# Interface substitutions in a minibinder against ComFB

The target is the competence protein ComFB from *Alicyclobacillus*.

Target sequence: MPIVNVTEQLATQLLQDSEIYDLLKCKCEQCISDVLAMALNRLPARYVTTDTGRVFVNASYYLHPQLQSDIVTELTRSALQVSSHPHHAQQPKVADTP

Starting binder sequence: SNGLRVSKRQFMRLHIALGKAIHDNPDFLNMSASEAIQVAARKVGEEVSEVEKRILKILYLKKKARHRGDPPGRFEIRQDKDNVELEFYV

Here is the predicted structure of the unmutated complex.
């Protein structure tokens, strides 16, 4: 029976379906992944078992309102941090230049 | 107040404002509640009602308690189709 981290699924959905997405200057896959990783490291995991390996997002919102609250705040801080220090946006940094 | 009610959209915007305040102010969680509410309200980008300021205070105190390792105050978030309601427990 597969397990799913509800925190990760909710965070992924909230990042793509909210005004938080508009805070990103670069919306590439790497920047999205950086935001999610940074936010998830500041949030508690919530593992559940599922028959399909998926959790219905709307039901998760109703079941986990306190978690949703924390996710929005941490995603916001993380989106701003990534936008301030992009890996590859308009001006590549030392990490990308040998 | 024991029952504070806002739309889901405004509730989301209050949390975004909180995240912006934390990002822009490294000492945000060490401010007084009164000062923190003023800082966070300015991050909303539109007029903030007295109900919304009360919600910001509750959310701030919850985040501050967690930051300090203190027990948070008791409150419950309930949602219906369009609205969020915060109810406090003693």
């Amino acid at each position: 029976m597969p397990i799913v981290n509800v925190t990760e699924q909710l965070a992924t959905q909230l990042l793509q379906d909210s005004e938080i997405y508009d805070l990103l200057k670069c919306k590439c896959e790497q920047c999205i992944s950086d935001v999610l990783a940074m936010a998830l490291n500041r949030l508690p995991a919530r593992y559940v078992t599922t028959d399909t390996g998926r959790v219905f997002v709307n039901a998760s919102y109703y079941l986990h309102p306190q978690l949703q609250s924390d996710i929005v705040t941490e995603l916001t801080r993380s989106a701003l941090q990534v936008s301030s220090h992009p890996h590859h946006a308009q001006q590549p940094k030392v990490a990308d230049t040998p | 107040s024991n029952g504070l009610r806002v739309s889901k959209r405004q509730f989301m915007r209050l949390h975004i404002a909180l995240g912006k305040a934390i990002h822009d102010n490294p000492d945000f969680l060490n401010m007084s509640a009164s000062e923190a509410i003023q800082v966070a309200a300015r991050k909303v980008g539109e007029e903030v009602s007295e109900v919304e300021k009360r919600i910001l205070k509750i959310l701030y105190l919850k985040k501050k308690a967690r930051h300090r390792g203190d027990p948070p105050g008791r409150f419950e978030i309930r949602q219906d189709k369009d609205n969020v309601e915060l109810e406090f427990y003693v």

All structures and outcomes described here are computed predictions, untested by experiment.

## The binder's helical face

The first design changes binder His23 to Tyr and Glu47 to Tyr. His23, in the first helix, rests against target Leu80 and Gln81, while loop residue Glu47 has no lasting contact. The pair is predicted to strengthen binding and is carried forward. Tyr23 keeps both partners, Tyr47 stays unengaged, and binder Arg9 gains a salt bridge to target Glu19. The larger ring at 23 may cover its patch better, although neither substitution is tested alone.

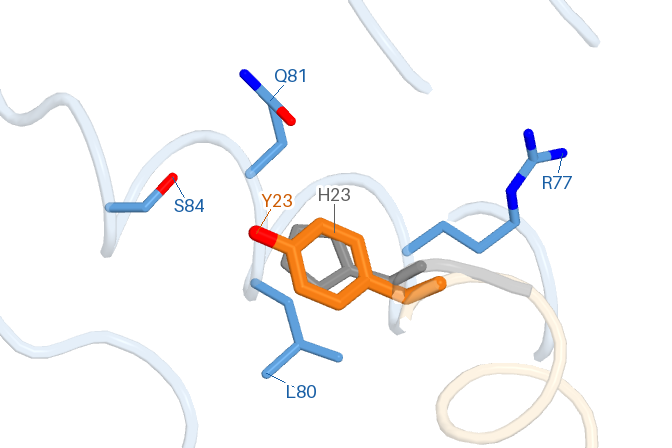
His23 to Tyr, with the old side chain gray, the new one orange, and target Arg77, Leu80, Gln81 and Ser84 blue. Here and below, any dashes link polar atoms that lie close in one sampled model; the text follows the consensus of the predictions, so the two can differ.

In the third helix, Arg66 to Phe replaces a side chain that pairs with target Asp70. Built into the best design so far, it loosens modelled binding and is dropped. Phe66 only grazes target Arg42, and binder Lys63 switches its salt bridge from target Asp70 to Glu74. A nonpolar ring probably suits this acidic patch poorly.

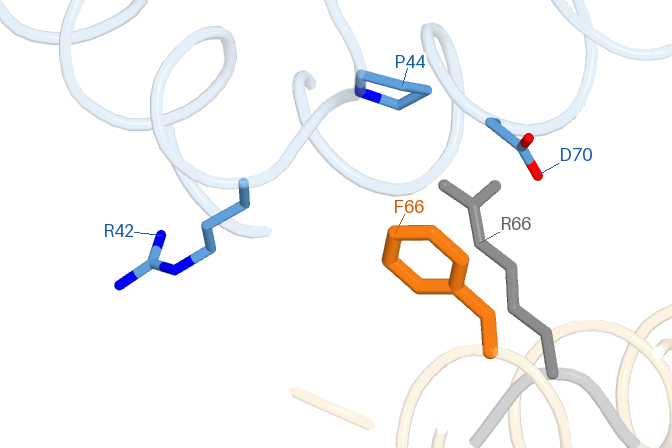
Arg66 to Phe, with target Arg42, Pro44 and Asp70.

Gly19 to Ala adds a methyl group where the first helix skims target Thr73, Thr76 and Arg77. The design is predicted to bind more loosely, so glycine stays. Ala19 presses against Thr76, while binder Ile22 loses contact with Arg77, suggesting little spare room between the helices.

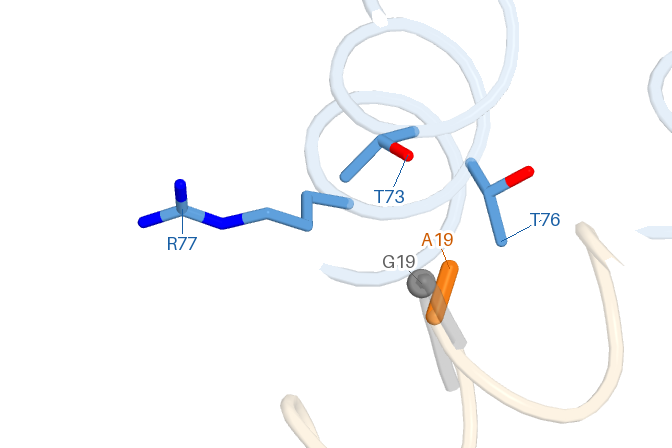
Gly19 to Ala, with target Thr73, Thr76 and Arg77.

The next design combines Arg66 to His, at the bridge to target Asp70, with Phe75 to Val, where the second strand lies against target Gln66. Computed binding moves neither up nor down, and neither substitution is kept. His66 has no steady partner, and Val75 makes a backbone hydrogen bond to Gln66. The Arg66 bridge therefore seems dispensable here, unless valine compensates for its loss.

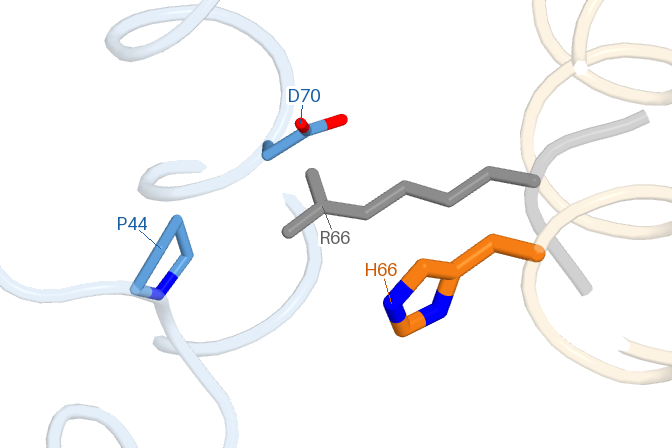
Arg66 to His, with target Pro44 and Asp70.

Lys20 to Gly removes a first-helix side chain that leans on target Leu80. It leaves a far weaker predicted binder and is rejected. The binder can no longer be placed reliably on the target, perhaps because glycine both removes the packing and destabilizes the helix.

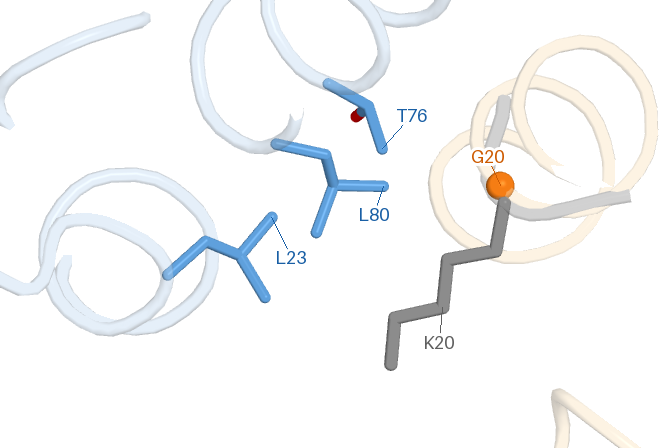
Lys20 to Gly, overlaid on the earlier design's pose, with target Leu23, Thr76 and Leu80.

Near the start of that helix, Lys8 to Thr alters a residue that just brushes target Tyr62. This variant is a weaker predicted binder than the best design so far and is set aside. Thr8 has no persistent contact, but so small a loss does not readily explain the result.

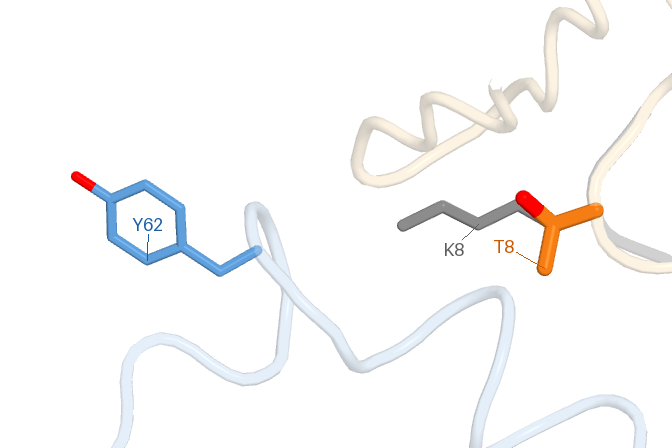
Lys8 to Thr, with target Tyr62.

Ile22 to Glu places an acid where the first helix makes a nonpolar contact with target Arg77. The substitution is predicted to strengthen binding and is adopted. Glu22 forms a salt bridge with Arg77, and this matching of charges is the likely benefit. Other contacts also shift: binder Arg66 gains a bridge to target Glu74, while binder Lys63 loses its bridge to target Asp70.

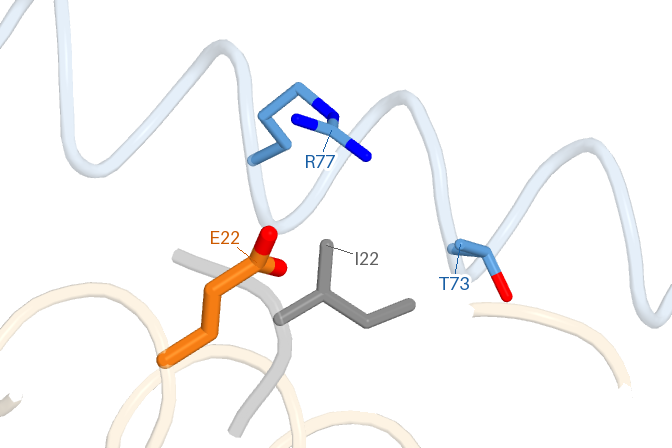
Ile22 to Glu, with target Thr73 and Arg77.

## The first helix and the second strand

Met12 to Leu is tried with Phe75 to Tyr. Met12, in the first helix, nestles among target Ser18, Ile20 and Val72, and Phe75 touches target Gln66. Introduced into the best design so far, the pair greatly loosens modelled binding and is discarded. Leu12 trades Val72 for target Glu19, whereas Tyr75 keeps Gln66 and adds a backbone hydrogen bond to it. Losing the hydrophobic Val72 contact is a plausible cause, though the tyrosine may contribute.

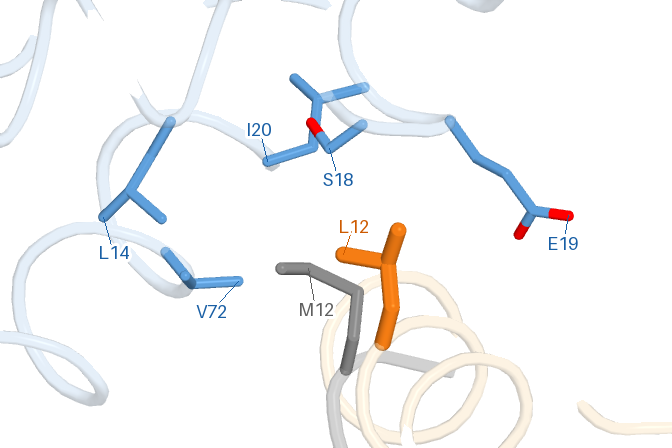
Met12 to Leu, with target Leu14, Ser18, Glu19, Ile20 and Val72.

Another design changes Arg74 to Lys, at a loop position without steady contacts, and Gln79 to Glu, at a strand position hydrogen-bonded to target Gln68. Its expected binding is on par with the best design so far, and it is not retained. Lys74 remains free, and Glu79 only skirts target Tyr61 and Gln68, so that hydrogen bond appears to contribute little.

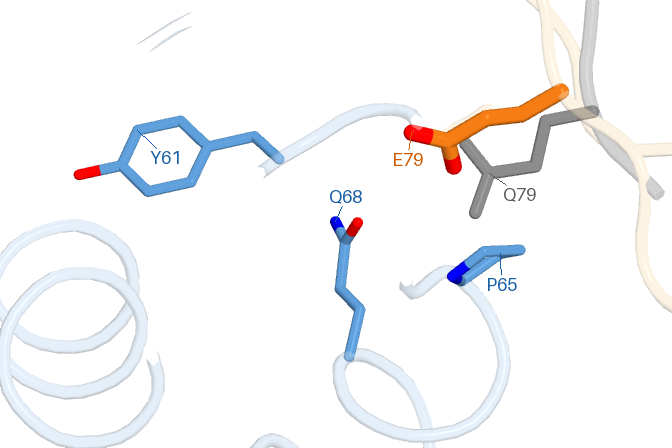
Gln79 to Glu, with target Tyr61, Pro65 and Gln68.

Arg9 to Lys and Met12 to Ile both fall in the first helix, where Arg9 pairs with target Glu19 and Met12 contacts target Ser18, Ile20 and Val72. Predicted binding moves upward, and both substitutions are carried forward. Lys9 scarcely reaches Glu19, but Ile12, unlike leucine, keeps methionine's partners. Binder Lys62, Pro72 and Gly73 also gain contacts with target Gln66. Isoleucine's shape may fit this hydrophobic patch well, but its effect cannot be separated from that of Lys9.

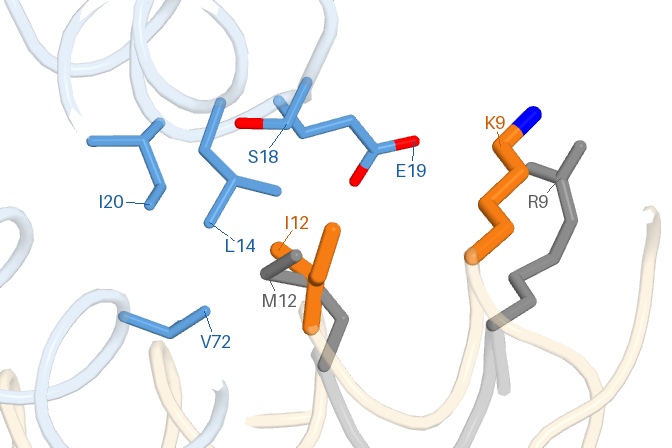
Met12 to Ile and Arg9 to Lys, with target Leu14, Ser18, Glu19, Ile20 and Val72.

Further along the helix, Ile16 to Ser accompanies Tyr23 to Thr. Ile16 sits against target Glu19, Ile20 and Leu23, while Tyr23 now covers target Leu80 and hydrogen-bonds to Ser84. The pair leaves a much weaker predicted binder and is rejected. No dependable bound arrangement emerges, presumably because small polar side chains cannot replace the hydrophobic packing at one or both sites.

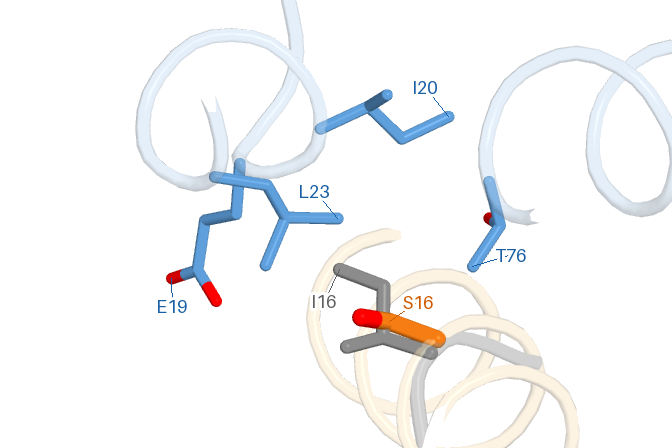
Ile16 to Ser, overlaid on the earlier design's pose, with target Glu19, Ile20, Leu23 and Thr76.

His15 to Gln is combined with Tyr23 to Phe. His15, also in the first helix, hydrogen-bonds to target Ser69 and touches Val72, and Tyr23 meets target Leu80 and Ser84. The variant is a weaker modelled binder than the best design so far and is dropped. Gln15 bonds to target Ser69 and Thr73, while Phe23 still packs but cannot make the hydroxyl's bond to Ser84. Binder Pro72, Gly73 and Phe75 lose contacts with target Gln66. These losses may outweigh the new hydrogen bonds.

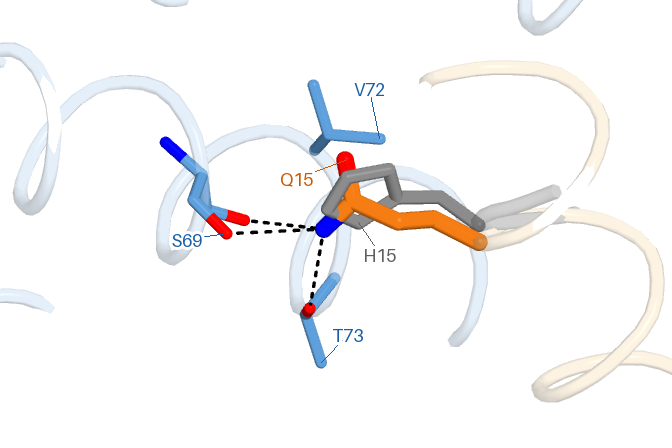
His15 to Gln, with target Ser69, Val72 and Thr73.

The following design changes Phe11 to Tyr and Glu22 to Gln in the same helix. Phe11 lightly touches target Gln68 and Ser69, and Glu22 pairs with target Arg77. Binding is predicted to weaken sharply, and neither substitution is kept. Tyr11 only grazes Ser69, and neutral Gln22 loses Arg77. The hydrogen bonds from binder His15 to Ser69 and from binder Ile77 to the backbone of target Pro65 also vanish, so the cost probably extends beyond the salt bridge.

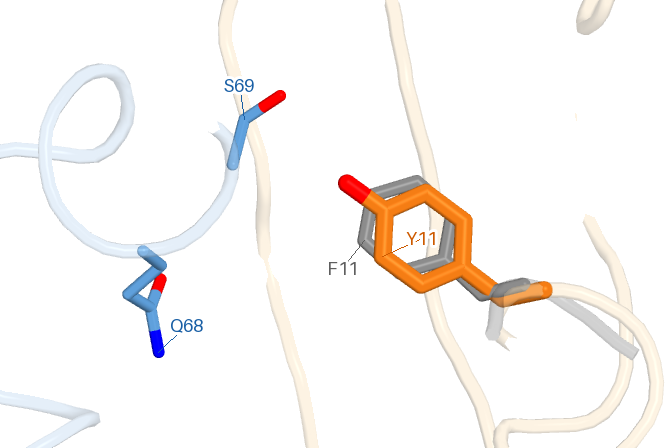
Phe11 to Tyr, with target Gln68 and Ser69.

## Around target Gln66 and Glu19

Phe11 to Tyr, beside target Gln68 and Ser69, is next paired with Phe75 to Thr, replacing a ring that rests on target Gln66. In the best design so far, this pair greatly loosens computed binding and is discarded. Thr75 keeps the backbone hydrogen bond to Gln66 but loses the packing, and binder Pro72 and Gly73 disengage from that residue. Tyr11 again barely reaches Ser69. Its presence in both large losses suggests a poorly accommodated hydroxyl, without proving it.

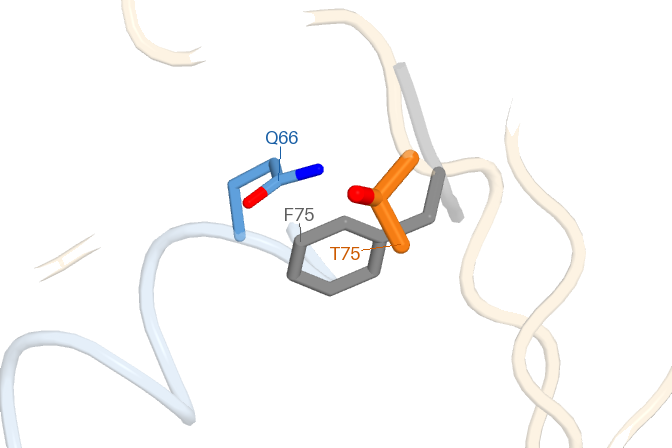
Phe75 to Thr, with target Gln66.

Lys62 to Leu, in the third helix, comes with Gly73 to Gln, in the following loop. Both original residues hydrogen-bond to target Gln66, and Lys62 also pairs with target Asp70. The design is expected to bind far more loosely and is set aside. Leu62 merely brushes Gln66, Gln73 has no stable contact, and binder Phe75 and Ile77 lose their backbone bonds to the target. Leucine cannot supply lysine's polar interactions, and the loop may need glycine's flexibility.

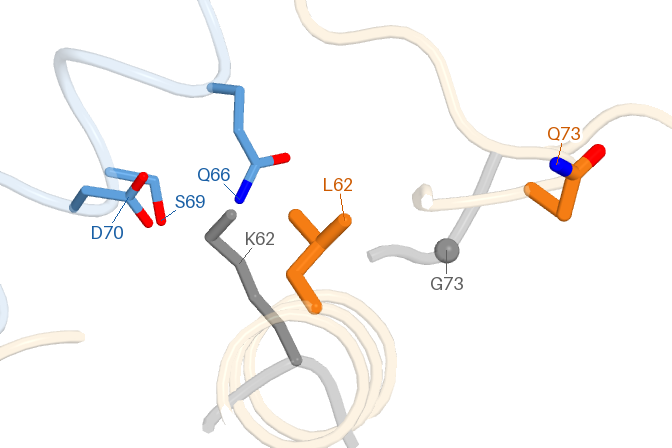
Lys62 to Leu and Gly73 to Gln, with target Gln66, Ser69 and Asp70.

Arg13 to Asp is tested with Glu76 to Phe. Arg13, in the first helix, forms a salt bridge with target Glu19, and Glu76, in the second strand, lies against target Pro65. Modelled binding moves downward, and the pair is not kept. Phe76 retains Pro65, but Asp13 brings a negative charge close to Glu19, making repulsion the likelier explanation.

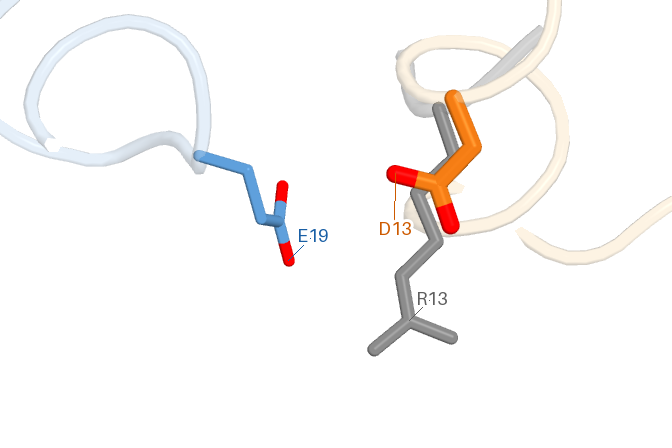
Arg13 to Asp, with target Glu19.

## The interface as a whole

The best design overall carries Arg9 to Lys, Met12 to Ile, Ile22 to Glu, His23 to Tyr and Glu47 to Tyr. It is predicted to bind far better than the starting design, through a confidently modelled interface.

Final binder sequence: SNGLRVSKKQFIRLHIALGKAEYDNPDFLNMSASEAIQVAARKVGEYVSEVEKRILKILYLKKKARHRGDPPGRFEIRQDKDNVELEFYV

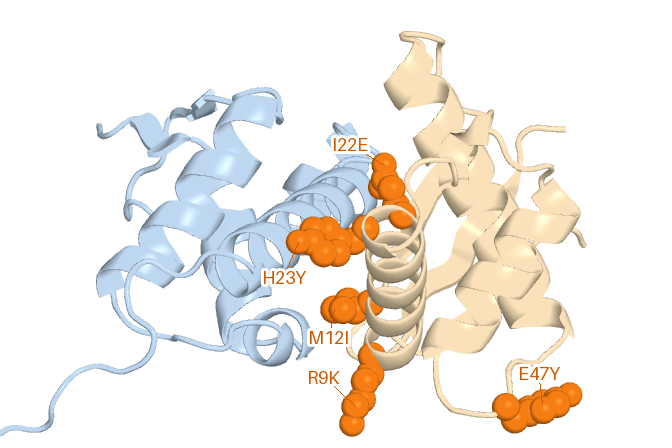
The final complex, with the target pale blue, the binder pale orange, and side chains that differ from the start as orange spheres.

The predictions favor a first helix that lays hydrophobic side chains along the target: isoleucines at 12 and 16 against the patch formed by target Ile20, Leu23 and Val72, and tyrosine at 23, joined by the long chain of Lys20, against target Leu80. Complementary charges flank this packing, with binder Arg13 facing target Glu19 and binder Glu22 facing target Arg77. Binder His15 supplies a hydrogen bond to target Ser69, and glycine is preferred to alanine at 19. A second contact region centers on target Pro65, Gln66 and Asp70, engaged by binder Lys62 and the backbone of Gly73, Phe75 and Ile77.

The predictions disfavor threonine at binder position 8, glycine at 20 and phenylalanine at 66. Less certainly, because the evidence comes from paired substitutions, they also argue against tyrosine at 11, leucine at 12, an acid at 13, small polar residues at 16 and 23, and replacement of Lys62 or Gly73.